Biochemist: The target is a putative endonuclease from Bacteroidota, possibly one domain of it: MHTVYILFSEKLDRFYTGETTDLDKRIAFHMDSPANKFTAKAKDWKLFLQFQCECKPQALKIERHIKNMKSKTYIRNLLKYPEIIDKLKKEYPC

The starting binder is an antibody Fv: VH: QVQLVQSGAEVKKPGASVKVSCKASGYTFTSYLMHWVRQAPGQGLEWMGYIIPSSGLTKYNEKFRGKATMTSDTSASTAYMELSSLRSDDTAVYYCARSRSVYSGMNYWGQGTTVTVSS VL: DIVMTQSPSTLSASVGDRVTITCKASQDVDSWLAWYQQKPGKAPKLLISDADIRGSGVPSRFSGSGSGTEFTLTISSLQPDDFATYFCQQAYSSPYTFGQGTKLEIK

Computed backbone of the complex, before any changes:
């Protein structure tokens, strides 16, 4: 399964968006490894939102779209208004 | 329509275990979180933890770490919670509840499973 | 743990009244607060998510407001179906704690 996920750090007051096929392992990677330059800046990252995509191209395009918005308000709205995600999945079909 | 149907009431003796099930229907089981919430008789609500069925990732209220074990079976669209080493103060109604995120409210609830622990 | 304190603990009101229930968090929880309604013998029902977003099928007489440490649930014109216990819950930090509840009784 192709998952788009968003992490939040209270300490940094920042969101991180990623894509994975194994969310449990990916969350553990962000907590324990300095390899990702962005998430290594804090130890308090927690899952904000996740959703499944039907294929990898859809997941990657949606991930890129969310990153390119560069907007905490947009990310908060993804949680508040699930129809935004439904619209993105239709815009980026498999 | 979204529905969460829990297993029936249980009466147990101290020291026993119980496994409560929560069968989901009407939605994509792996796209949402499943929480467990308890309510002791005449008391308020207490969050126990959640599982993310798509990955098996769990988060527990530390009060229940070692007491509760949350699992899921995605092929059966069913979440489970096992309580071990039951004590009389584990007597409560146990609810499963679905949310879209840990930050959003639990928008669908099971009917509750009464677990009674008495000698 | 974040302590959620509701006031009042019990509220008596009549059909048609406007009622307000307050929920105070022991620390800043941003907008991550939910409100639930529970009737005796039934599961809770989500009313408000994200401090001010009505759940699906929730009547417009229910509204939520607030951020940070203080939140309110308002019922603009009380109906017979609204006599129940109301809980707030913070969803900011684990454990995701509930308030102690507010029982809304018919006067």
């Amino acid at each position: 399964m192709h998952t788009v996920y968003i992490l939040f750090s209270e300490k940094l007051d920042r969101f991180y968006t990623g894509e994975t096929t194994d969310l449990d392992k990916r969350i553990a990677f962000h907590m324990d490894s300095p390899a990702n330059k962005f998430t290594a800046k804090a130890k308090d990252w927690k899952l904000f939102l996740q959703f499944q995509c039907e294929c990898k191209p859809q997941a990657l395009k949606i991930e890129r779209h969310i990153k390119n918005m560069k907007s905490k308000t947009y990310i908060r709205n993804l949680l508040k208004y699930p129809e935004i995600i439904d619209k993105l999945k239709k815009e980026y079909p498999c | 329509q979204v529905q969460l149907v829990q297993s029936g009431a249980e009466v147990k003796k101290p020291g026993a275990s119980v496994k409560v099930s929560c069968k989901a229907s009407g939605y994509t089981f792996t796209s949402y979180l499943m929480h467990w919430v308890r309510q002791a008789p005449g008391q308020g609500l207490e969050w126990m933890g959640y599982i993310i069925p798509s990955s098996g990732l769990t988060k527990y209220n530390e009060k229940f770490r070692g007491k509760a074990t949350m699992t899921s079976d995605t092929s059966a669209s069913t979440a489970y919670m096992e309580l071990s080493s039951l004590r009389s103060d584990d007597t409560a109604v146990y609810y499963c509840a679905r949310s879209r995120s840990v930050y959003s409210g639990m928008n669908y609830w099971g009917q509750g499973t009464t677990v009674t622990v008495s000698s | 743990d974040i302590v959620m304190t509701q006031s009042p603990s019990t509220l008596s009101a009549s059909v048609g009244d406007r009622v307000t229930i307050t929920c105070k968090a022991s620390q800043d929880v941003d907008s991550w607060l939910a409100w639930y309604q529970q009737k005796p013998g039934k599961a809770p029902k989500l009313l408000i998510s994200d401090a001010d977003i009505r759940g699906s099928g929730v009547p417009s007489r229910f509204s939520g407001s607030g951020s940070g440490t203080e939140f309110t649930l308002t019922i603009s014109s009380l109906q017979p179906d609204d006599f129940a216990t109301y809980f707030c819950q913070q969803a900011y930090s684990s454990p995701y704690t509930f308030g102690q509840g507010t029982k809304l009784e018919i006067k």

Where do they meet?

Structural biologist: The site combines strand residues F8 and K46 to Q50 with a largely helical stretch from R76 to P82. Loop residue E10 and a helix bearing L23, D24 and I27 also take part. Target residues have no prefix, H: and L: mark the antibody's heavy and light chains, and numbering is sequential along each chain. However plausible, these structures and binding effects are computed, not measured.

Biochemist: With H:S31Y and H:Y103F, does the binder become less sticky in the model?

Structural biologist: Yes, it is predicted to be less sticky. Originally, H:S31 in CDR-H1 grazes Q50 and Q52, while H:Y103 in CDR-H3 rests against K46 and F48. The variant cannot be placed with confidence. Added bulk at H:31 or the missing hydroxyl at H:103 could be responsible. The start remains the incumbent, the best design so far and the base for each new swap.

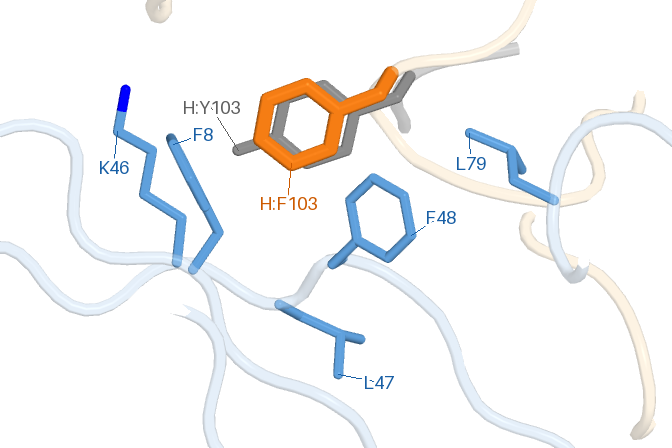
H:Y103F is shown with the old side chain gray, the new one orange, and target residues including F8, K46 and F48 blue. Only one of the repeated predictions is pictured each time, with dashes for its possible hydrogen bonds; the text follows the consensus of the predictions, so the two can differ.

Biochemist: Does L:I53V give better predicted affinity than the incumbent has?

Structural biologist: No, about equal, so it is not adopted. L:I53 in CDR-L2 lies against K80 and Y81. Valine, one carbon smaller, keeps only K80, which suggests that the Y81 contact adds little.

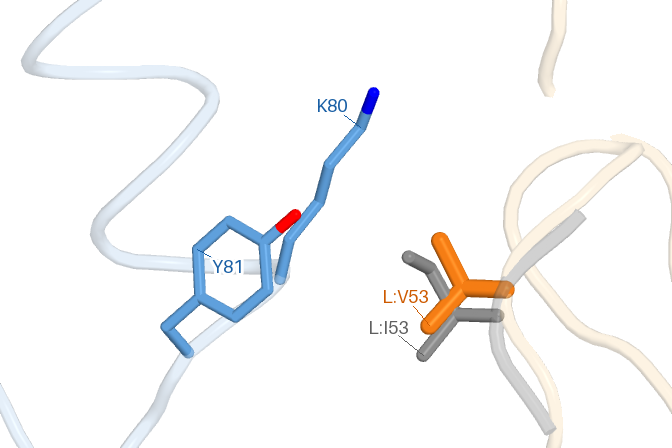
L:I53V is shown with target K80 and Y81.

Biochemist: Would leaving H:R100V off the panel mean missing a better binder?

Structural biologist: No, predicted binding declines sharply, and arginine stays. H:R100 in CDR-H3 hydrogen-bonds to the backbone of L78 and L79 and packs against L79 and P82. With valine, no reliable binding mode emerges. A short, branched hydrocarbon has neither arginine's reach nor its hydrogen-bond donors, and this helical patch probably needs them.

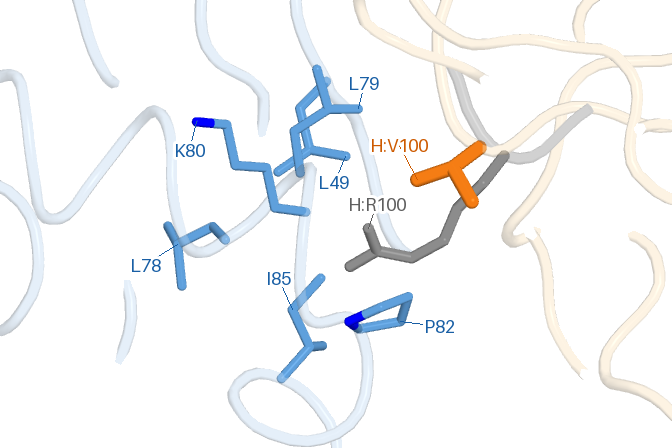
H:R100V is shown with target residues including L78, L79 and P82.

Biochemist: Does pairing H:R100S with L:D50G sacrifice binding strength?

Structural biologist: Yes, a great deal of predicted strength is lost, and both swaps are discarded. The pose is uncertain. Serine is probably too short to replace arginine's backbone bonds, and glycine removes the CDR-L2 side chain that leans on K80. Losing arginine could explain the result by itself, so the cost of L:D50G is unknown.

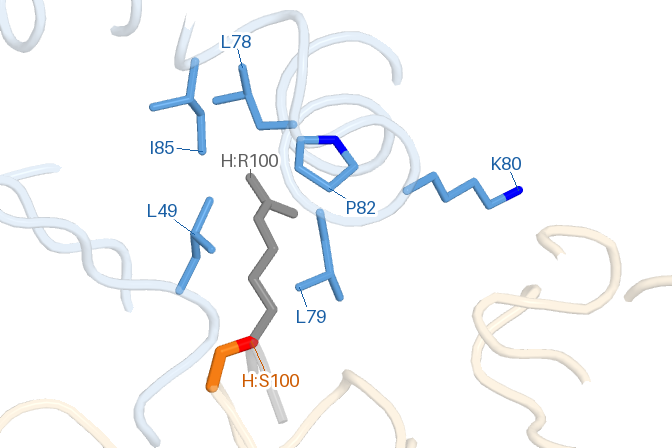
H:R100S is shown with target residues including L78, L79 and P82.

Biochemist: Does L:Y92R reduce affinity for the target?

Structural biologist: No, it raises predicted affinity and joins the incumbent. L:Y92 in CDR-L3 touches E10 and makes a backbone hydrogen bond to K46. Arginine keeps the E10 contact without that bond, while L:W32 trades contact with L79 for F8. A positive charge beside the acidic E10 is a plausible reason for the gain, although no salt bridge appears in this model.

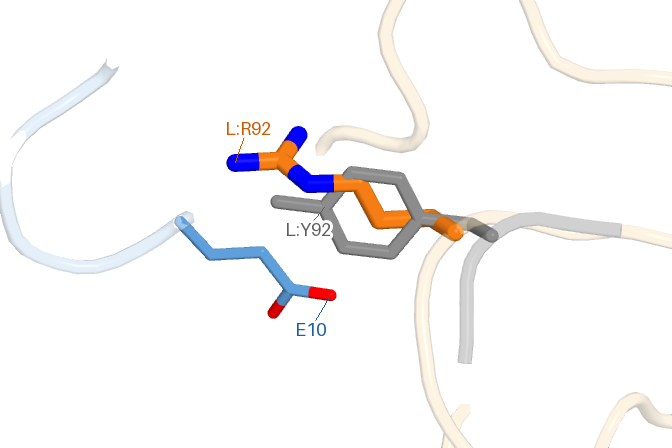
L:Y92R is shown with target E10.

Biochemist: Is H:L57Q a favourable change for binding?

Structural biologist: It is predicted to be neutral, so the incumbent stands. Leucine and glutamine at this CDR-H2 position both rest on I27, so that contact apparently tolerates a polar side chain. Elsewhere, H:S54 gains a hydrogen bond to Q50 and H:R100 meets L49, without any evident net benefit.

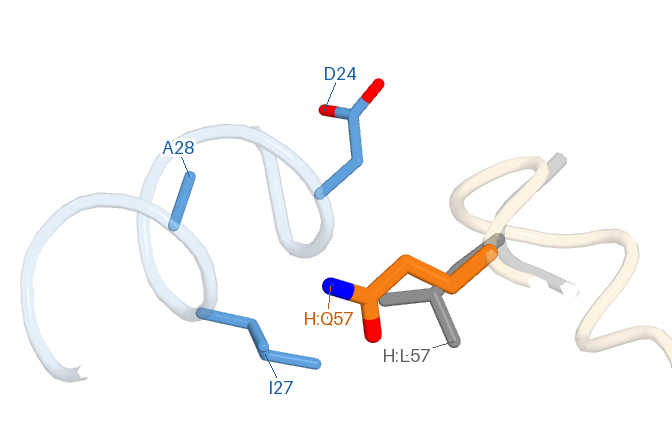
H:L57Q is shown with target D24, I27 and A28.

Biochemist: With H:R100V and L:D30S together, does the binder become less sticky?

Structural biologist: Yes, far less sticky by prediction, and neither is kept. Besides removing arginine's grip on L78 and L79, this design takes away the charge that lets L:D30 in CDR-L1 form a salt bridge with R76. No dependable pose results. H:R100V is already very damaging alone, so I cannot say what L:D30S adds.

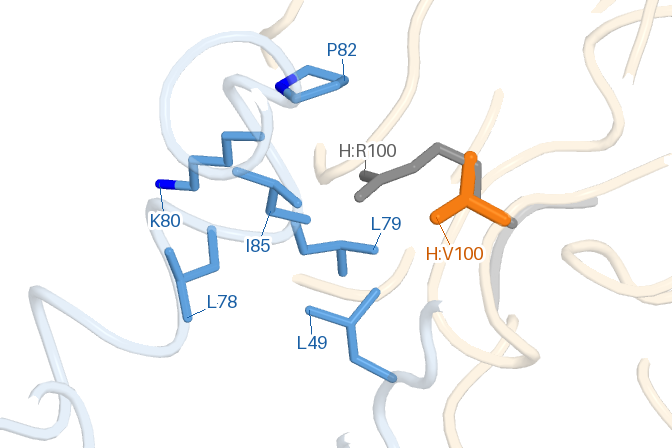
H:R100V is shown with target residues including L78, L79 and P82.

Biochemist: Do H:Y32T and L:D30W give better affinity than the incumbent has?

Structural biologist: No, much poorer predicted affinity, so both are dropped. H:Y32 in CDR-H1 only brushes Q50, whereas L:D30 pairs with R76. Replacing that acid with a bulky neutral ring is the more obvious suspect, but the swaps come together and the new geometry is too uncertain to interpret.

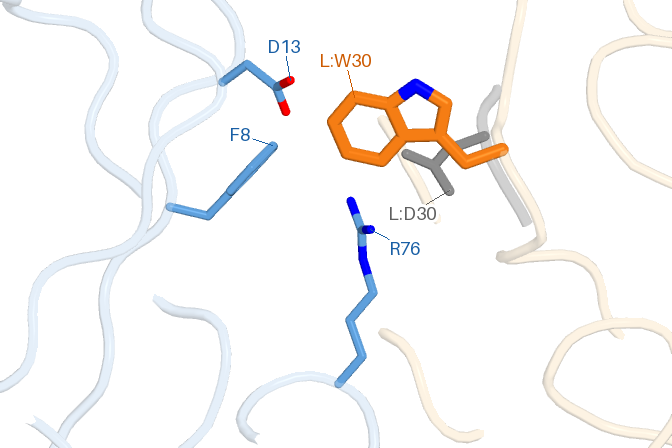
L:D30W is shown with target F8, D13 and R76.

Biochemist: Would skipping the design with H:L57H and L:W32E mean missing a better binder?

Structural biologist: No, modelled binding falls steeply, and the incumbent holds. H:L57 touches I27, and L:W32 in CDR-L1 spreads across F8, F48 and R76. The variant has no trustworthy placement. Glutamate might suit R76, but it cannot offer the phenylalanines a broad aromatic face. That is a likely cost, though histidine's share is unresolved.

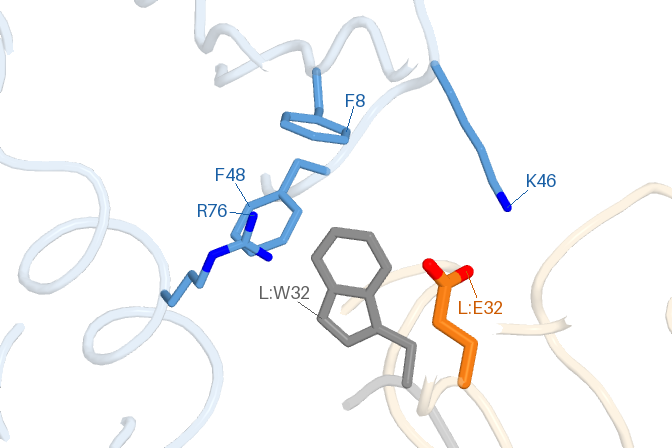
L:W32E is shown with target F8, K46, F48 and R76.

Biochemist: Does L:Y96S sacrifice binding strength?

Structural biologist: No, predicted strength improves, and the swap is carried forward. L:Y96 in CDR-L3 scarcely reaches K46, and serine makes no consistent contact with the target. The ring seems dispensable, but the contacts do not explain the gain.

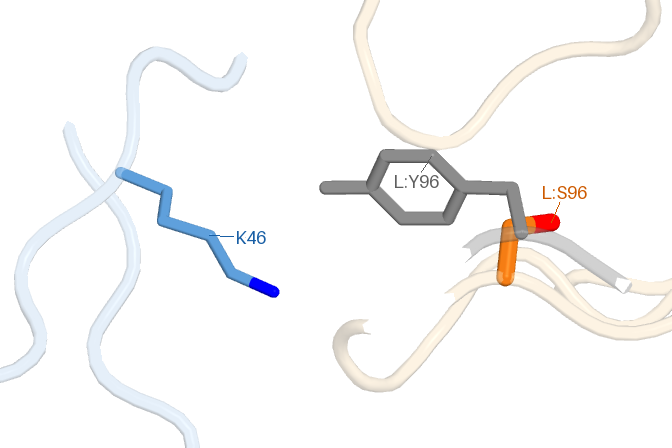
L:Y96S is shown with target K46.

Biochemist: Do H:L33V and H:L57Q together reduce affinity?

Structural biologist: No, they raise computed affinity, and both enter the incumbent. Neither leucine nor valine at H:33 in CDR-H1 steadily touches the target. H:L57 by now only skims I27, whereas glutamine hydrogen-bonds to the backbone of L47, which leucine's side chain cannot do. H:S55 also shifts from D24 to L23, and L:R92 picks up F8. The new bond may help, but H:L57Q alone is neutral in an earlier background, so the credit belongs to the pair.

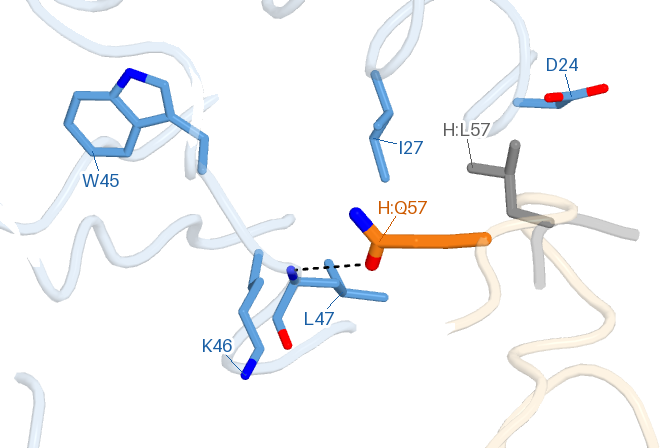
H:L57Q is shown with target residues including I27, K46 and L47.

Biochemist: Is combining H:T28L with H:V102I favourable for binding?

Structural biologist: Yes, it is predicted to be favourable, and this becomes the incumbent. H:T28 in CDR-H1 has no stable partner, but leucine reaches M1 and Q52. In CDR-H3, H:V102 grazes K46 and L47, while isoleucine settles against K46. L:R92 lets go of F8. Both larger, nonpolar side chains plausibly bury more surface, though their contributions cannot be separated.

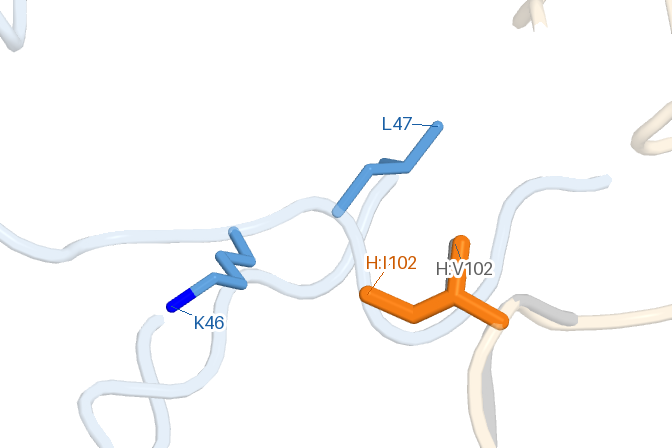
H:V102I is shown with target K46 and L47.

Biochemist: With H:S101F, does the binder become less sticky?

Structural biologist: Yes, it is expected to be much less sticky, so serine stays. H:S101 in CDR-H3 hydrogen-bonds to the F48 backbone and touches L79. Phenylalanine gives up that bond and contacts L49, L79, P82 and I85. The pose shifts: L:W32 gains L79, but H:T30 and H:S54 lose their hydrogen bonds to Q50, and H:I52 leaves L47. The ring seems to find a hydrophobic patch at the price of pulling the heavy chain off the strand.

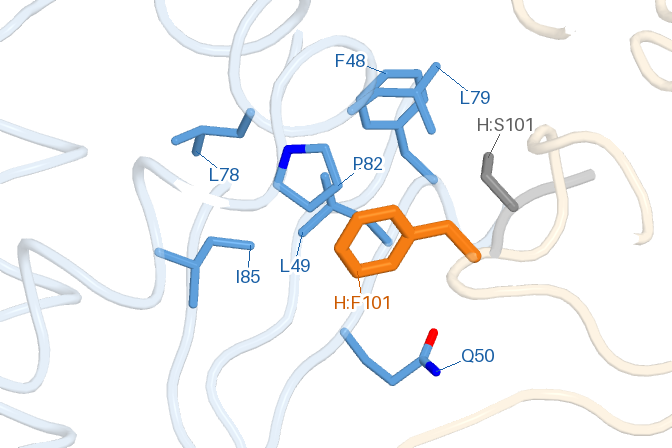
H:S101F is shown with target residues including F48, L49, L79, P82 and I85.

Biochemist: Do H:R100F and H:Y103H give better affinity than the incumbent has?

Structural biologist: No, far poorer predicted affinity, and neither is retained. In the incumbent, H:R100 holds the backbone of L78 and L79, while H:Y103 lies against F8 and F48 and hydrogen-bonds to E10. The variant finds no convincing pose. Phenylalanine offers bulk without arginine's donors, and histidine has less reach than tyrosine, so either swap could hurt.

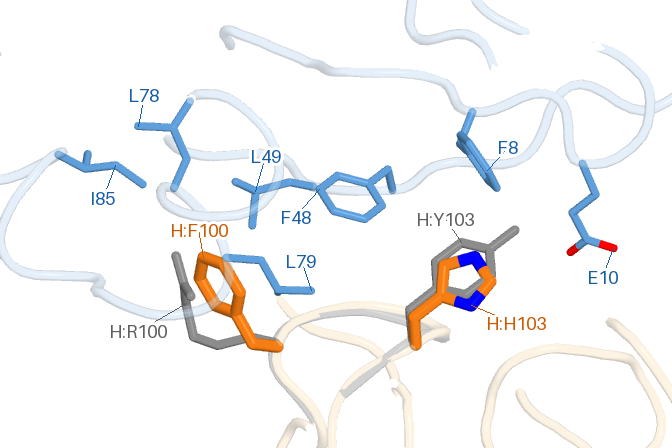
H:R100F and H:Y103H are laid onto the earlier design's pose, with target residues including F8, E10, F48, L78 and L79.

Biochemist: Would omitting L:W32R mean missing a better binder?

Structural biologist: No, predicted binding declines, so tryptophan remains. Its packing against F8, F48 and R76 gives way to a positive charge close to R76, and the salt bridge between L:D30 and R76 disappears. Repulsion and lost aromatic packing probably both contribute.

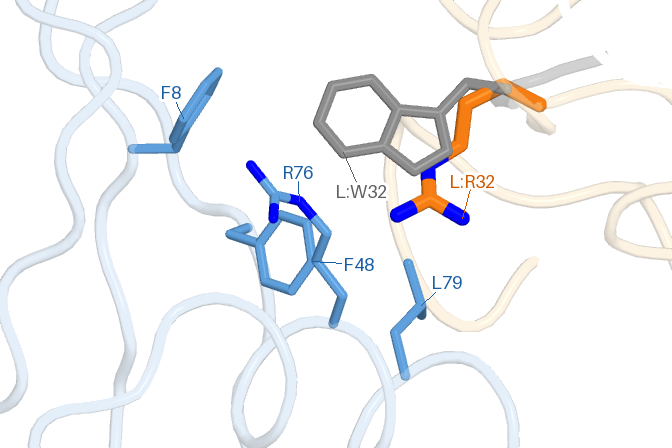
L:W32R is shown with target F8, F48, R76 and L79.

Biochemist: Does H:Y32H sacrifice binding strength?

Structural biologist: No, predicted strength is roughly preserved, and the incumbent is unchanged. Tyrosine makes only glancing contact with Q50, and histidine has no lasting contact, so there is apparently little to lose.

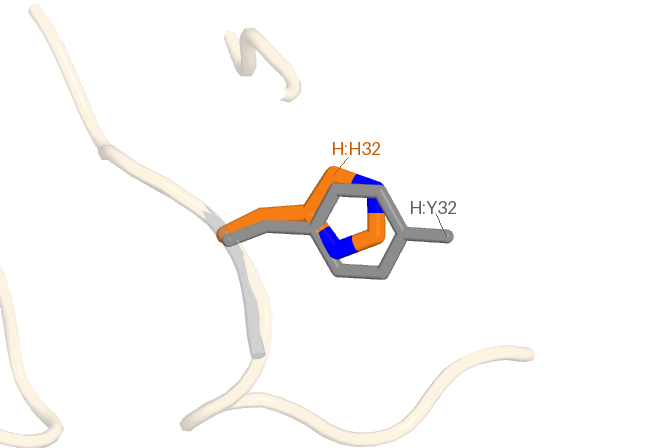
H:Y32H is shown with no target residue close enough to be drawn.

Biochemist: Which design comes out best overall?

Structural biologist: The one carrying H:T28L, H:L33V, H:L57Q, H:V102I, L:Y92R and L:Y96S. It is predicted to bind far better than the start, with a confidently modelled interface. Its sequence is: VH: QVQLVQSGAEVKKPGASVKVSCKASGYLFTSYVMHWVRQAPGQGLEWMGYIIPSSGQTKYNEKFRGKATMTSDTSASTAYMELSSLRSDDTAVYYCARSRSIYSGMNYWGQGTTVTVSS VL: DIVMTQSPSTLSASVGDRVTITCKASQDVDSWLAWYQQKPGKAPKLLISDADIRGSGVPSRFSGSGSGTEFTLTISSLQPDDFATYFCQQARSSPSTFGQGTKLEIK

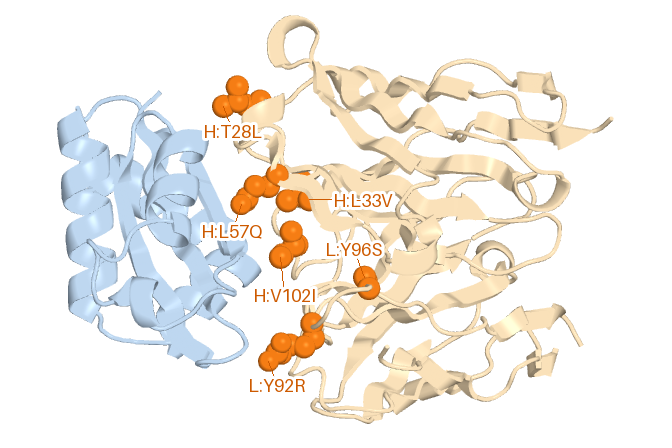
The whole final complex is shown with the target pale blue, the binder pale orange, and side chains that differ from the start as orange spheres.

Biochemist: So what does this target want from a binder?

Structural biologist: The predictions favour a CDR-H3 that hydrogen-bonds to the target's backbone, with arginine at H:100 for L78 and L79 and a small serine at H:101 for F48. They favour aromatic cover over F8 and F48 from L:W32 and probably H:Y103, which is only ever changed alongside another residue. They also favour complementary charges: in the final model, L:R92 forms a salt bridge with E10, L:D30 with R76, and the untested L:D52 with K80.

Around that core, they favour serine at L:96, the larger nonpolar pair H:L28 and H:I102, and H:V33 together with H:Q57, whose final contact is with I27 rather than the L47 backbone. Valine at L:53 and histidine at H:32 are tolerated. They argue against replacing H:R100, putting a bulky ring at H:101, or trading L:W32 for a positive charge beside R76.